# Substitutions in a minibinder against a Comamonadaceae hemerythrin domain-containing protein

The target was a hemerythrin domain-containing protein from Comamonadaceae.

Target sequence: MNPTNVPSNPVVDQPLDNFTDCHKGIIAHLDAFSELPALAGNLALAGPLAKDTQAFFQGAVIDHHHEEEKDLFPAVLAASSLGAEYDEVQRIVNQLTAEHREIEAIWRGLEPAVSQLADGKPANIGAVGVASLVQKYHAHARFEEETFLPLSALILGRRDGKMASLGLALHMRHVLRAAKRGLRGS

Starting binder sequence: QTLIDFLAENPELLDKFMDFMDNFNFDFVYNFPSAPNSNLEAFEQFLEDFFDYLKDFIFKLVDDEEKEELLKLLEEFLEEYLEFFEDYFASQ

Predicted structure:
Amino acid sequence: MNPTNVPSNPVVDQPLDNFTDCHKGIIAHLDAFSELPALAGNLALAGPLAKDTQAFFQGAVIDHHHEEEKDLFPAVLAASSLGAEYDEVQRIVNQLTAEHREIEAIWRGLEPAVSQLADGKPANIGAVGVASLVQKYHAHARFEEETFLPLSALILGRRDGKMASLGLALHMRHVLRAAKRGLRGS
Amino acid sequence: QTLIDFLAENPELLDKFMDFMDNFNFDFVYNFPSAPNSNLEAFEQFLEDFFDYLKDFIFKLVDDEEKEELLKLLEEFLEEYLEFFEDYFASQ
């Protein structure tokens, strides 16, 4: 997913790169977030980091999970051959979706403290919870990139147009998100 | 970007279009009679069929006064995609 939320033409040309690019951005922000527990005693440093992390998680991370669950996973399932291939794709999709829910649940547990720090107020953010979130996201992204995305490229690439159809859906979703941001700004 | 501006000014339509995309039927799209082969002409027909699918859904959501404007915006959006898909097939 593109962290700026402005659709670009590469989504239509290389739809699976959308997801690896989103992972790079998410990992970079989460690695920065991993510093927050050590900074919590310095509100001048902790506040901006907490604010950036909160906005990023509620925007880019949630949007990325949504794109996978509503665009990528259904496209690959629909393109899969019935039988063993479909069953394997379904199993992996179920695992990735469960990992999204677990990651989001860990974030919800941390969010009250992140919100206090973002407001410039003291809060005790749990270093174990932060480390757990960051480590789980690294593992989640690595599993997806090493296992599911190559499988997706194989399945979607068998017939012309299946990859392109995913790219169209992603691009339209990005257009809708840009419009939604404009609505909030009006 | 005129389509973005149009949707931003029509929040009920935007929400319904977002719901449409959340329920996007890849099984149906993958089985279009014009589903792309290895050439640009077949892909251009597929893209037109794909946007006709979107137009049919969208037209159920707007009144007659807005349909002409929406058609214009979707055709402009389709033209943008044709340029990118020409590059896509050239890179295959």

All structures and all effects of substitutions were predicted by computation rather than measured.

## Asp27Ile

The binder loop substitution Asp27Ile ranked worse than the starting design, which remained the parent. Asp27 had only grazed target Ala78, and the mutant could not be placed reliably on the target. So slight a contact did not explain the loss.

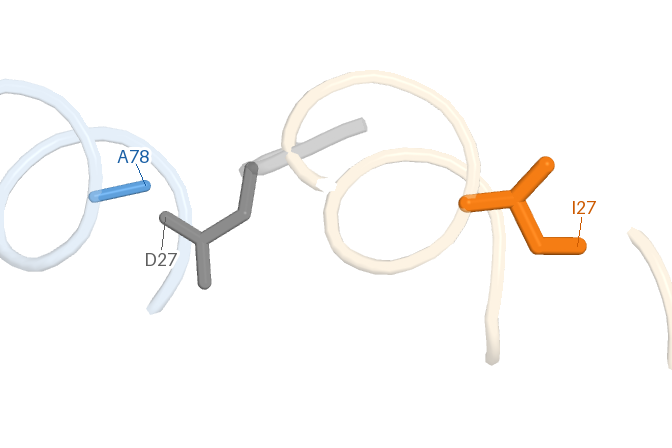
Asp27Ile overlaid on the parent's pose, with the old side chain gray, the new one orange and target Ala78 blue. The close-ups each come from a single predicted structure, whose polar contacts are dashed; the text follows the consensus of the predictions, so the two can differ.

## Phe26Pro

Phe26Pro, in the same loop, was disfavored by the calculation. The phenylalanine had rested against target Asp71, Pro74, Ala75, Leu166 and Ala169, bridging two helical segments. The mutant had no dependable pose, probably because proline could not span that surface and restricted the loop backbone.

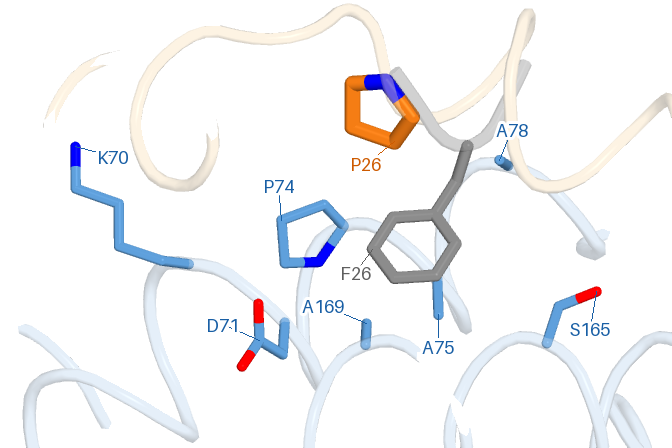
Phe26Pro beside target residues including Asp71, Pro74, Ala75 and Ala169.

## Tyr30Thr

The loop substitution Tyr30Thr was predicted to stabilize the complex, and this mutant became the parent. Tyrosine had contacted target Ala78, Ala79 and Lys162, hydrogen bonding to the lysine's backbone. Threonine kept packing and a hydrogen bond with Lys162 alone, suggesting that a small polar group sufficed. Elsewhere, binder Leu3 gained contact with target Val175, while binder Tyr81 lost its hydrogen bond to target His171.

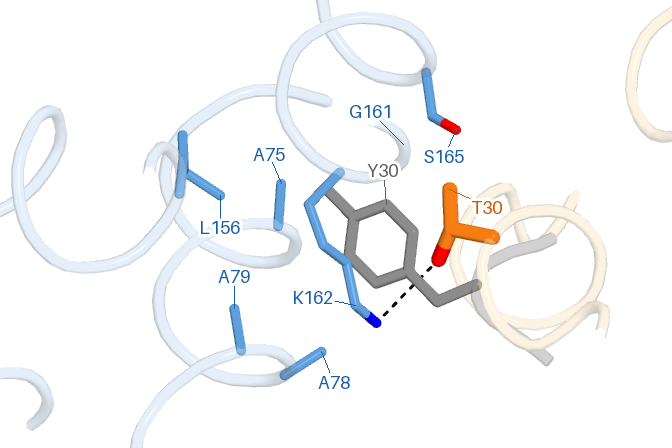
Tyr30Thr near target Ala78, Ala79 and Lys162.

## Ala8Lys and Phe84Arg

Together, Ala8Lys in helix 1 and Phe84Arg in helix 4 ranked far better, and both were carried forward. Lys8 retained alanine's contact with target Ala179 and extended to Gly182. Neither residue at position 84 engaged the target steadily in this comparison. Binder Ile4, Phe24 and Pro36 gained contacts with target Val175, Ala169 and Gly161, respectively. Lysine's reach or the added positive charge on an acidic binder may have helped, but neither substitution was tested alone.

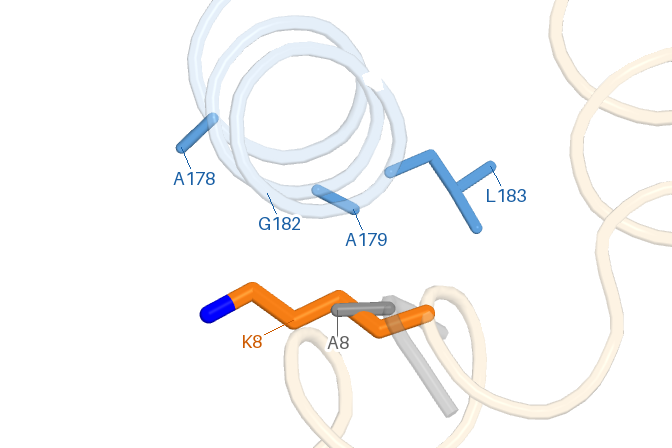
Ala8Lys with target Ala178, Ala179, Gly182 and Leu183.

## Leu14Val and Asp15Leu

The calculation strongly disfavored Leu14Val with Asp15Leu in helix 2. Leu14 had lain against target Leu176, Ala179 and Lys180, whereas the shorter valine reached only Lys180. Leucine at position 15 could not replace aspartate's salt bridge to that lysine, and other contacts shifted across the interface. Lost packing, lost charge pairing or both could have been responsible.

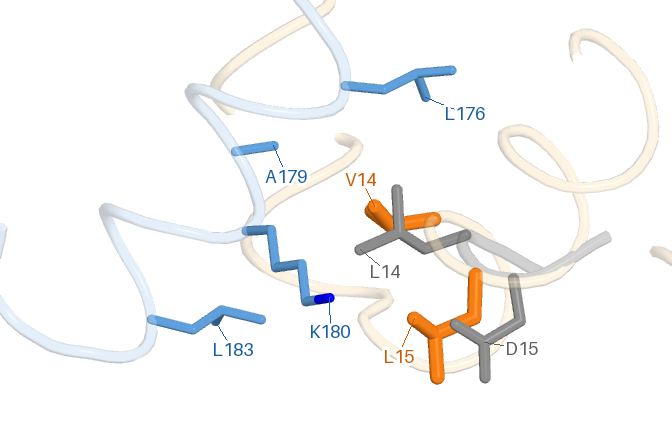
Leu14Val and Asp15Leu facing target Leu176, Ala179, Lys180 and Leu183.

## Ser38Leu

Ser38Leu ranked better and was incorporated into the parent. The loop serine had made no lasting contact, but leucine met target Val11, plausibly extending the hydrophobic interface. Binder Phe26 also gained target Leu166, and binder Phe32 gained Asp160 and Gly161, while binder Pro36 lost Gly161.

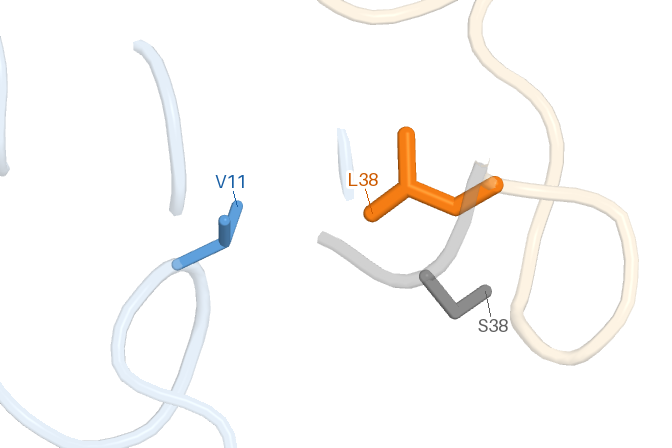
Ser38Leu beside target Val11.

## Phe17Met and Phe28Pro

Combining Phe17Met in helix 2 with the loop substitution Phe28Pro was predicted to destabilize the complex greatly. Methionine kept target Leu176 but lost Met172, and proline gave up a marginal contact with target Ser165. Nearby, binder Phe24 lost target Ala169, and binder Phe26 lost Asp71 and Pro74. Proline may have distorted the loop, although its effect was not isolated.

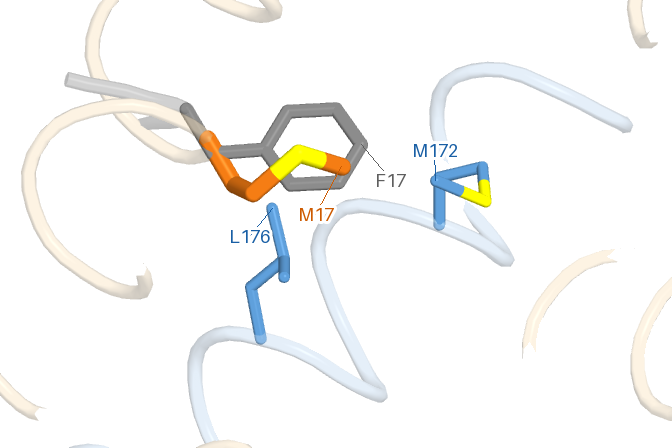
Phe17Met with target Met172 and Leu176.

## Leu3Phe and Leu47Val

The mutant carrying Leu3Phe in helix 1 and Leu47Val in helix 3 ranked about level with the parent and was not retained. Position 3 exchanged a glancing contact with target Val175 for one with Met172, and position 47 lost a faint contact with target Leu168. Both positions appeared peripheral, and some packing losses elsewhere carried no evident cost.

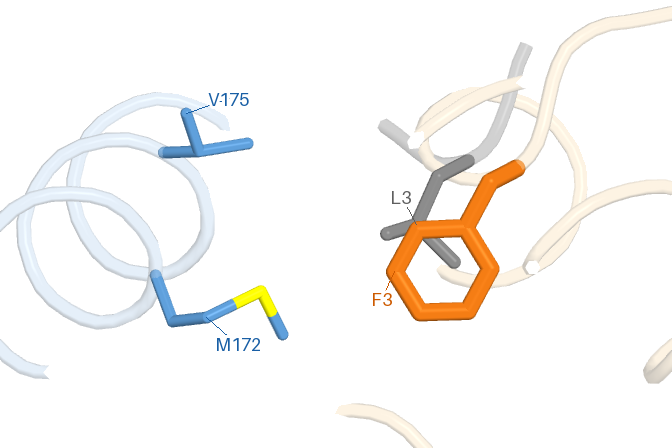
Leu3Phe near target Met172 and Val175.

## Tyr81Leu

Tyr81Leu, in helix 4, ranked far worse. Tyrosine had packed against target Leu168 and His171 and formed a hydrogen bond to the Leu168 backbone. No reliable arrangement emerged with leucine, perhaps because it offered neither the ring's reach nor a hydroxyl group.

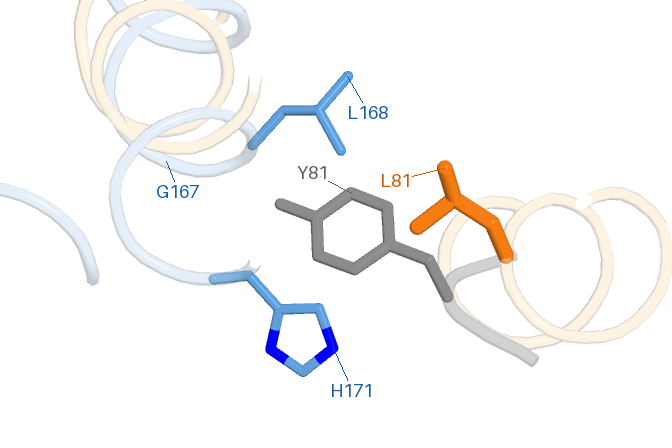
Tyr81Leu overlaid on the parent's pose at target Gly167, Leu168 and His171.

## Phe17Glu and Phe24Pro

A large destabilization was predicted for Phe17Glu with Phe24Pro. Phe17 had covered target Met172 and Leu176, and Phe24, in the loop, had contacted target Ala169. The mutant's placement was uncertain. A carboxylate against nonpolar side chains and a proline in the loop were both plausible causes.

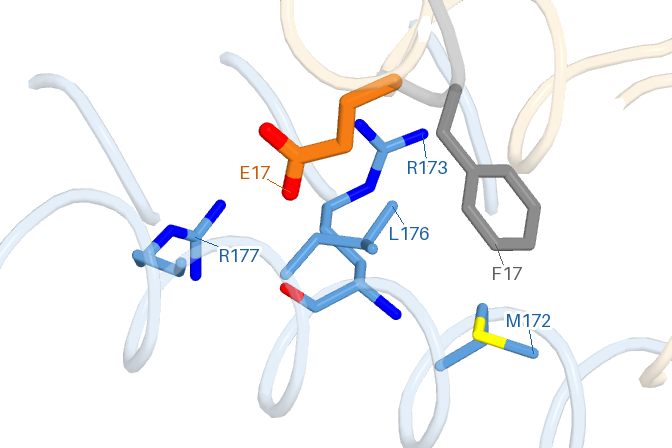
Phe17Glu overlaid on the parent's pose near target Met172, Arg173, Leu176 and Arg177.

## Leu14Tyr

Leu14Tyr was heavily disfavored by the calculation. Leucine had fitted against target Leu176, Ala179 and Lys180, but the tyrosine mutant yielded no trustworthy pose. Its longer, rigid side chain may have been too bulky for the space between the helices.

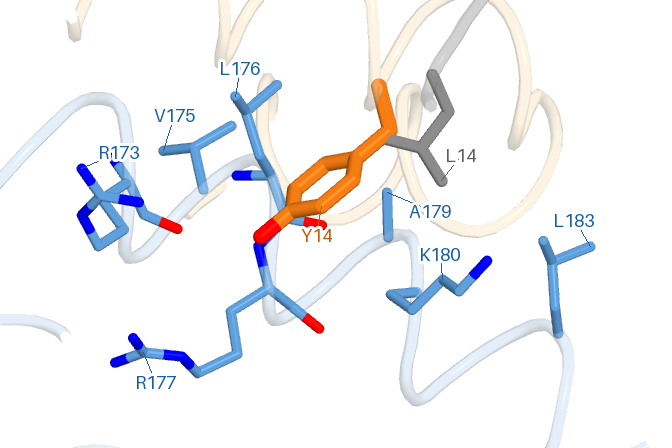
Leu14Tyr superimposed on the parent's pose beside target Leu176, Ala179 and Lys180.

## Ile4Val

Ile4Val, in helix 1, left the ranking essentially unchanged, so the parent was kept. Isoleucine had touched target Val175, Ala178 and Ala179, while valine, one carbon smaller, retained only Ala179. The extra packing apparently contributed little.

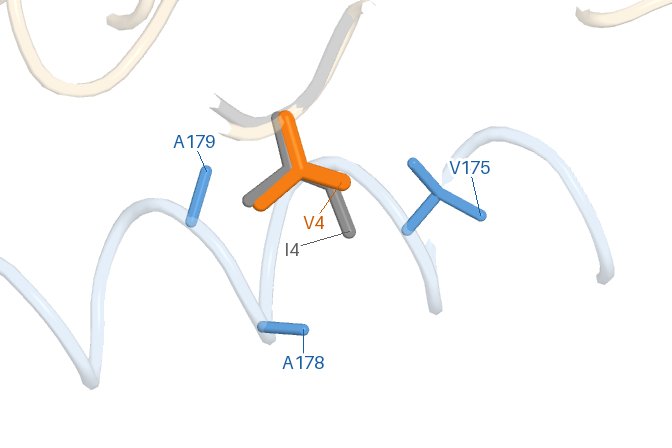
Ile4Val facing target Val175, Ala178 and Ala179.

## Asp22Thr and Phe46Lys

With Asp22Thr in helix 2 and Phe46Lys in helix 3, the binder ranked far worse. Asp22 had formed a salt bridge with target Arg173, a hydrogen bond with His66 and a contact with Lys70. Phe46 had covered target Ala164, Ser165 and Leu168. The mutant could not be positioned with confidence. Either removing the charge pair or placing lysine on a largely nonpolar patch might account for this.

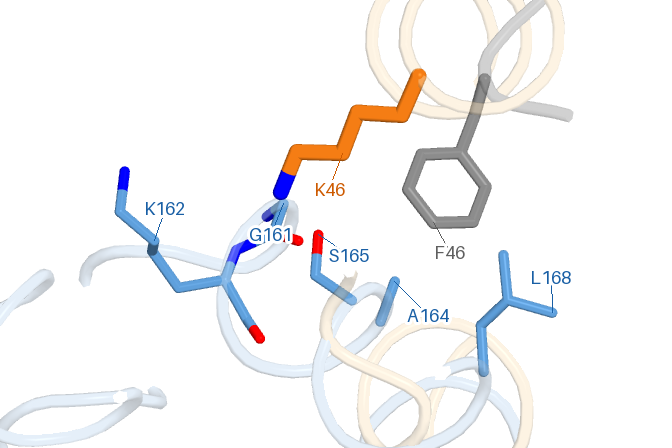
Phe46Lys overlaid on the parent's pose near target Ala164, Ser165 and Leu168.

## Phe24Glu

On its own, Phe24Glu was predicted to destabilize the complex markedly. Glutamate lost the ring's contact with target Ala169 and found no steady replacement. Binder Phe26 also lost target Asp71, Ala75 and Ser165, suggesting that Phe24 helped hold the neighboring part of the loop in place.

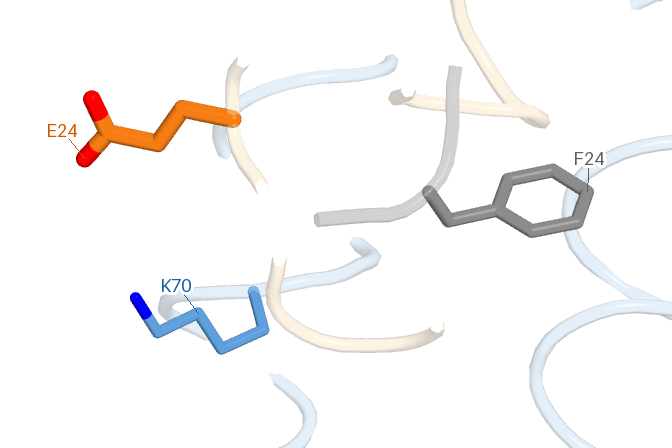
Phe24Glu near target Lys70, with the parent laid onto the mutant's pose.

## Leu3Val and Tyr81Phe

Leu3Val with Tyr81Phe ranked far below the parent, and its pose was unreliable. Leu3 had only brushed target Val175. Phenylalanine preserved the ring at position 81 but lacked the hydroxyl for bonding to the target Leu168 backbone. Given the Tyr81Leu result, that missing bond was the likelier cause, though Leu3Val could not be excluded.

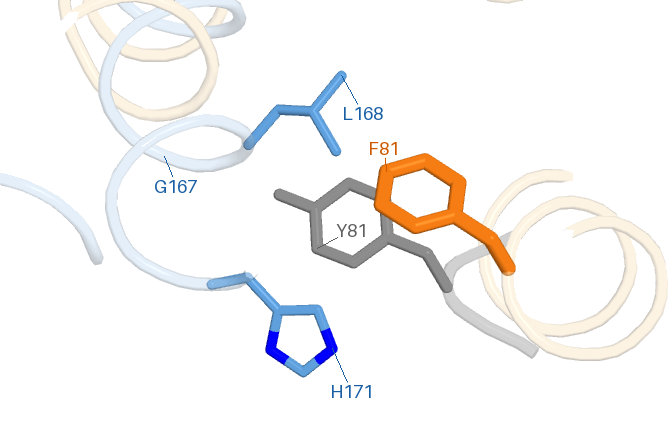
Tyr81Phe superimposed on the parent's pose at target Gly167, Leu168 and His171.

## Phe17Leu

The calculation was roughly indifferent to Phe17Leu, which was not adopted. Leucine kept target Leu176 but lost Met172, and binder Met21 lost its own contact with Leu176. An aromatic ring thus seemed dispensable here, which cast further suspicion on Phe28Pro in the earlier pairing with Phe17Met.

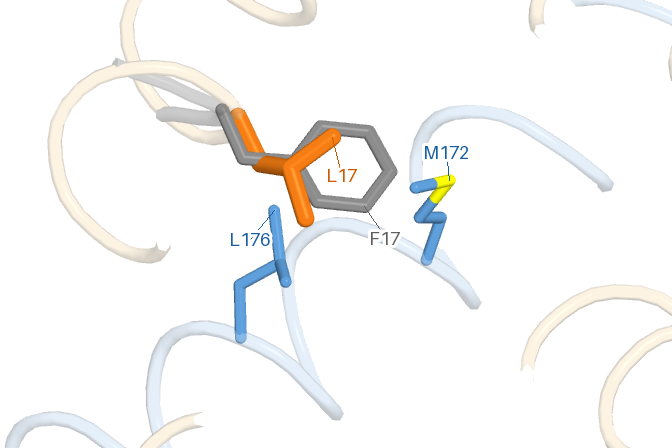
Phe17Leu with target Met172 and Leu176.

## Met21Val

Met21Val, in helix 2, ranked far worse. Methionine had stretched across target Ala169, Met172 and Leu176, with a backbone hydrogen bond to Arg173. The mutant had no well-defined placement. Valine, short and branched at its beta carbon, probably could not fill the same space and may also have weakened the helix.

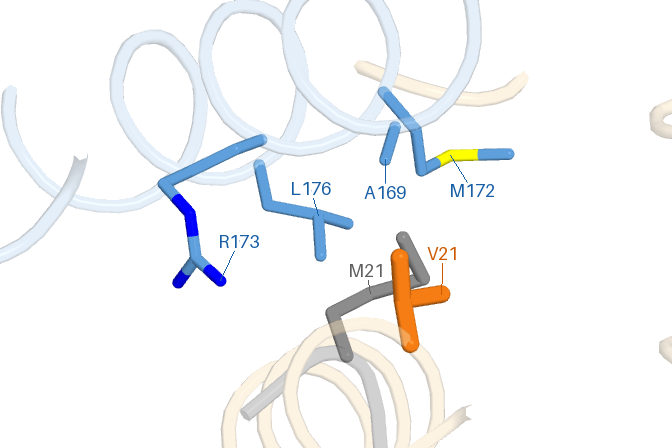
Met21Val overlaid on the parent's pose among target Ala169, Met172, Arg173 and Leu176.

## The design with Ala8Lys, Tyr30Thr, Ser38Leu and Phe84Arg

The best design carried these four substitutions, ranked far better than the start and had a confidently predicted interface.

Final binder sequence: QTLIDFLKENPELLDKFMDFMDNFNFDFVTNFPSAPNLNLEAFEQFLEDFFDYLKDFIFKLVDDEEKEELLKLLEEFLEEYLERFEDYFASQ

In this model, binder Arg84 hydrogen bonded to target His171, a contact not seen when it was introduced. Binder Asp27 formed a salt bridge with target Lys162.

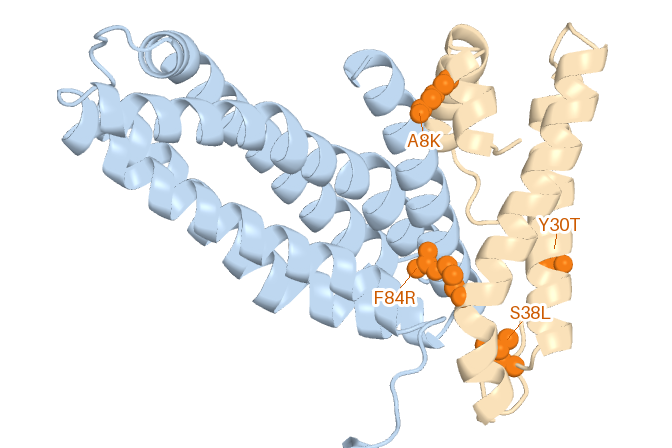
The final complex, with the target pale blue, the binder pale orange and the substituted side chains as orange spheres.

## What the target wanted from a binder

The predictions favored hydrophobic coverage of the target helix from Ala164 to Lys180. Single substitutions pointed most clearly to binder Leu14 as a medium-sized aliphatic group, Met21 as a long flexible one, Phe24 and Phe26 as aromatic loop anchors, and Tyr81 as a ring able to hydrogen bond. Paired substitutions suggested, less firmly, keeping Phe46 nonpolar and keeping Asp15 and Asp22 acidic opposite target Lys180 and Arg173.

Predicted gains came around this core, from a small polar residue at binder position 30, leucine at 38, and basic residues at 8 and 84 together. Positions 4 and 17 tolerated somewhat smaller hydrophobic groups. The calculation disfavored mutants that put proline into the loop at 24, 26 or 28, replaced Asp27 with isoleucine, placed charges on nonpolar contacts, or changed the side-chain size at 14, 21 or 81.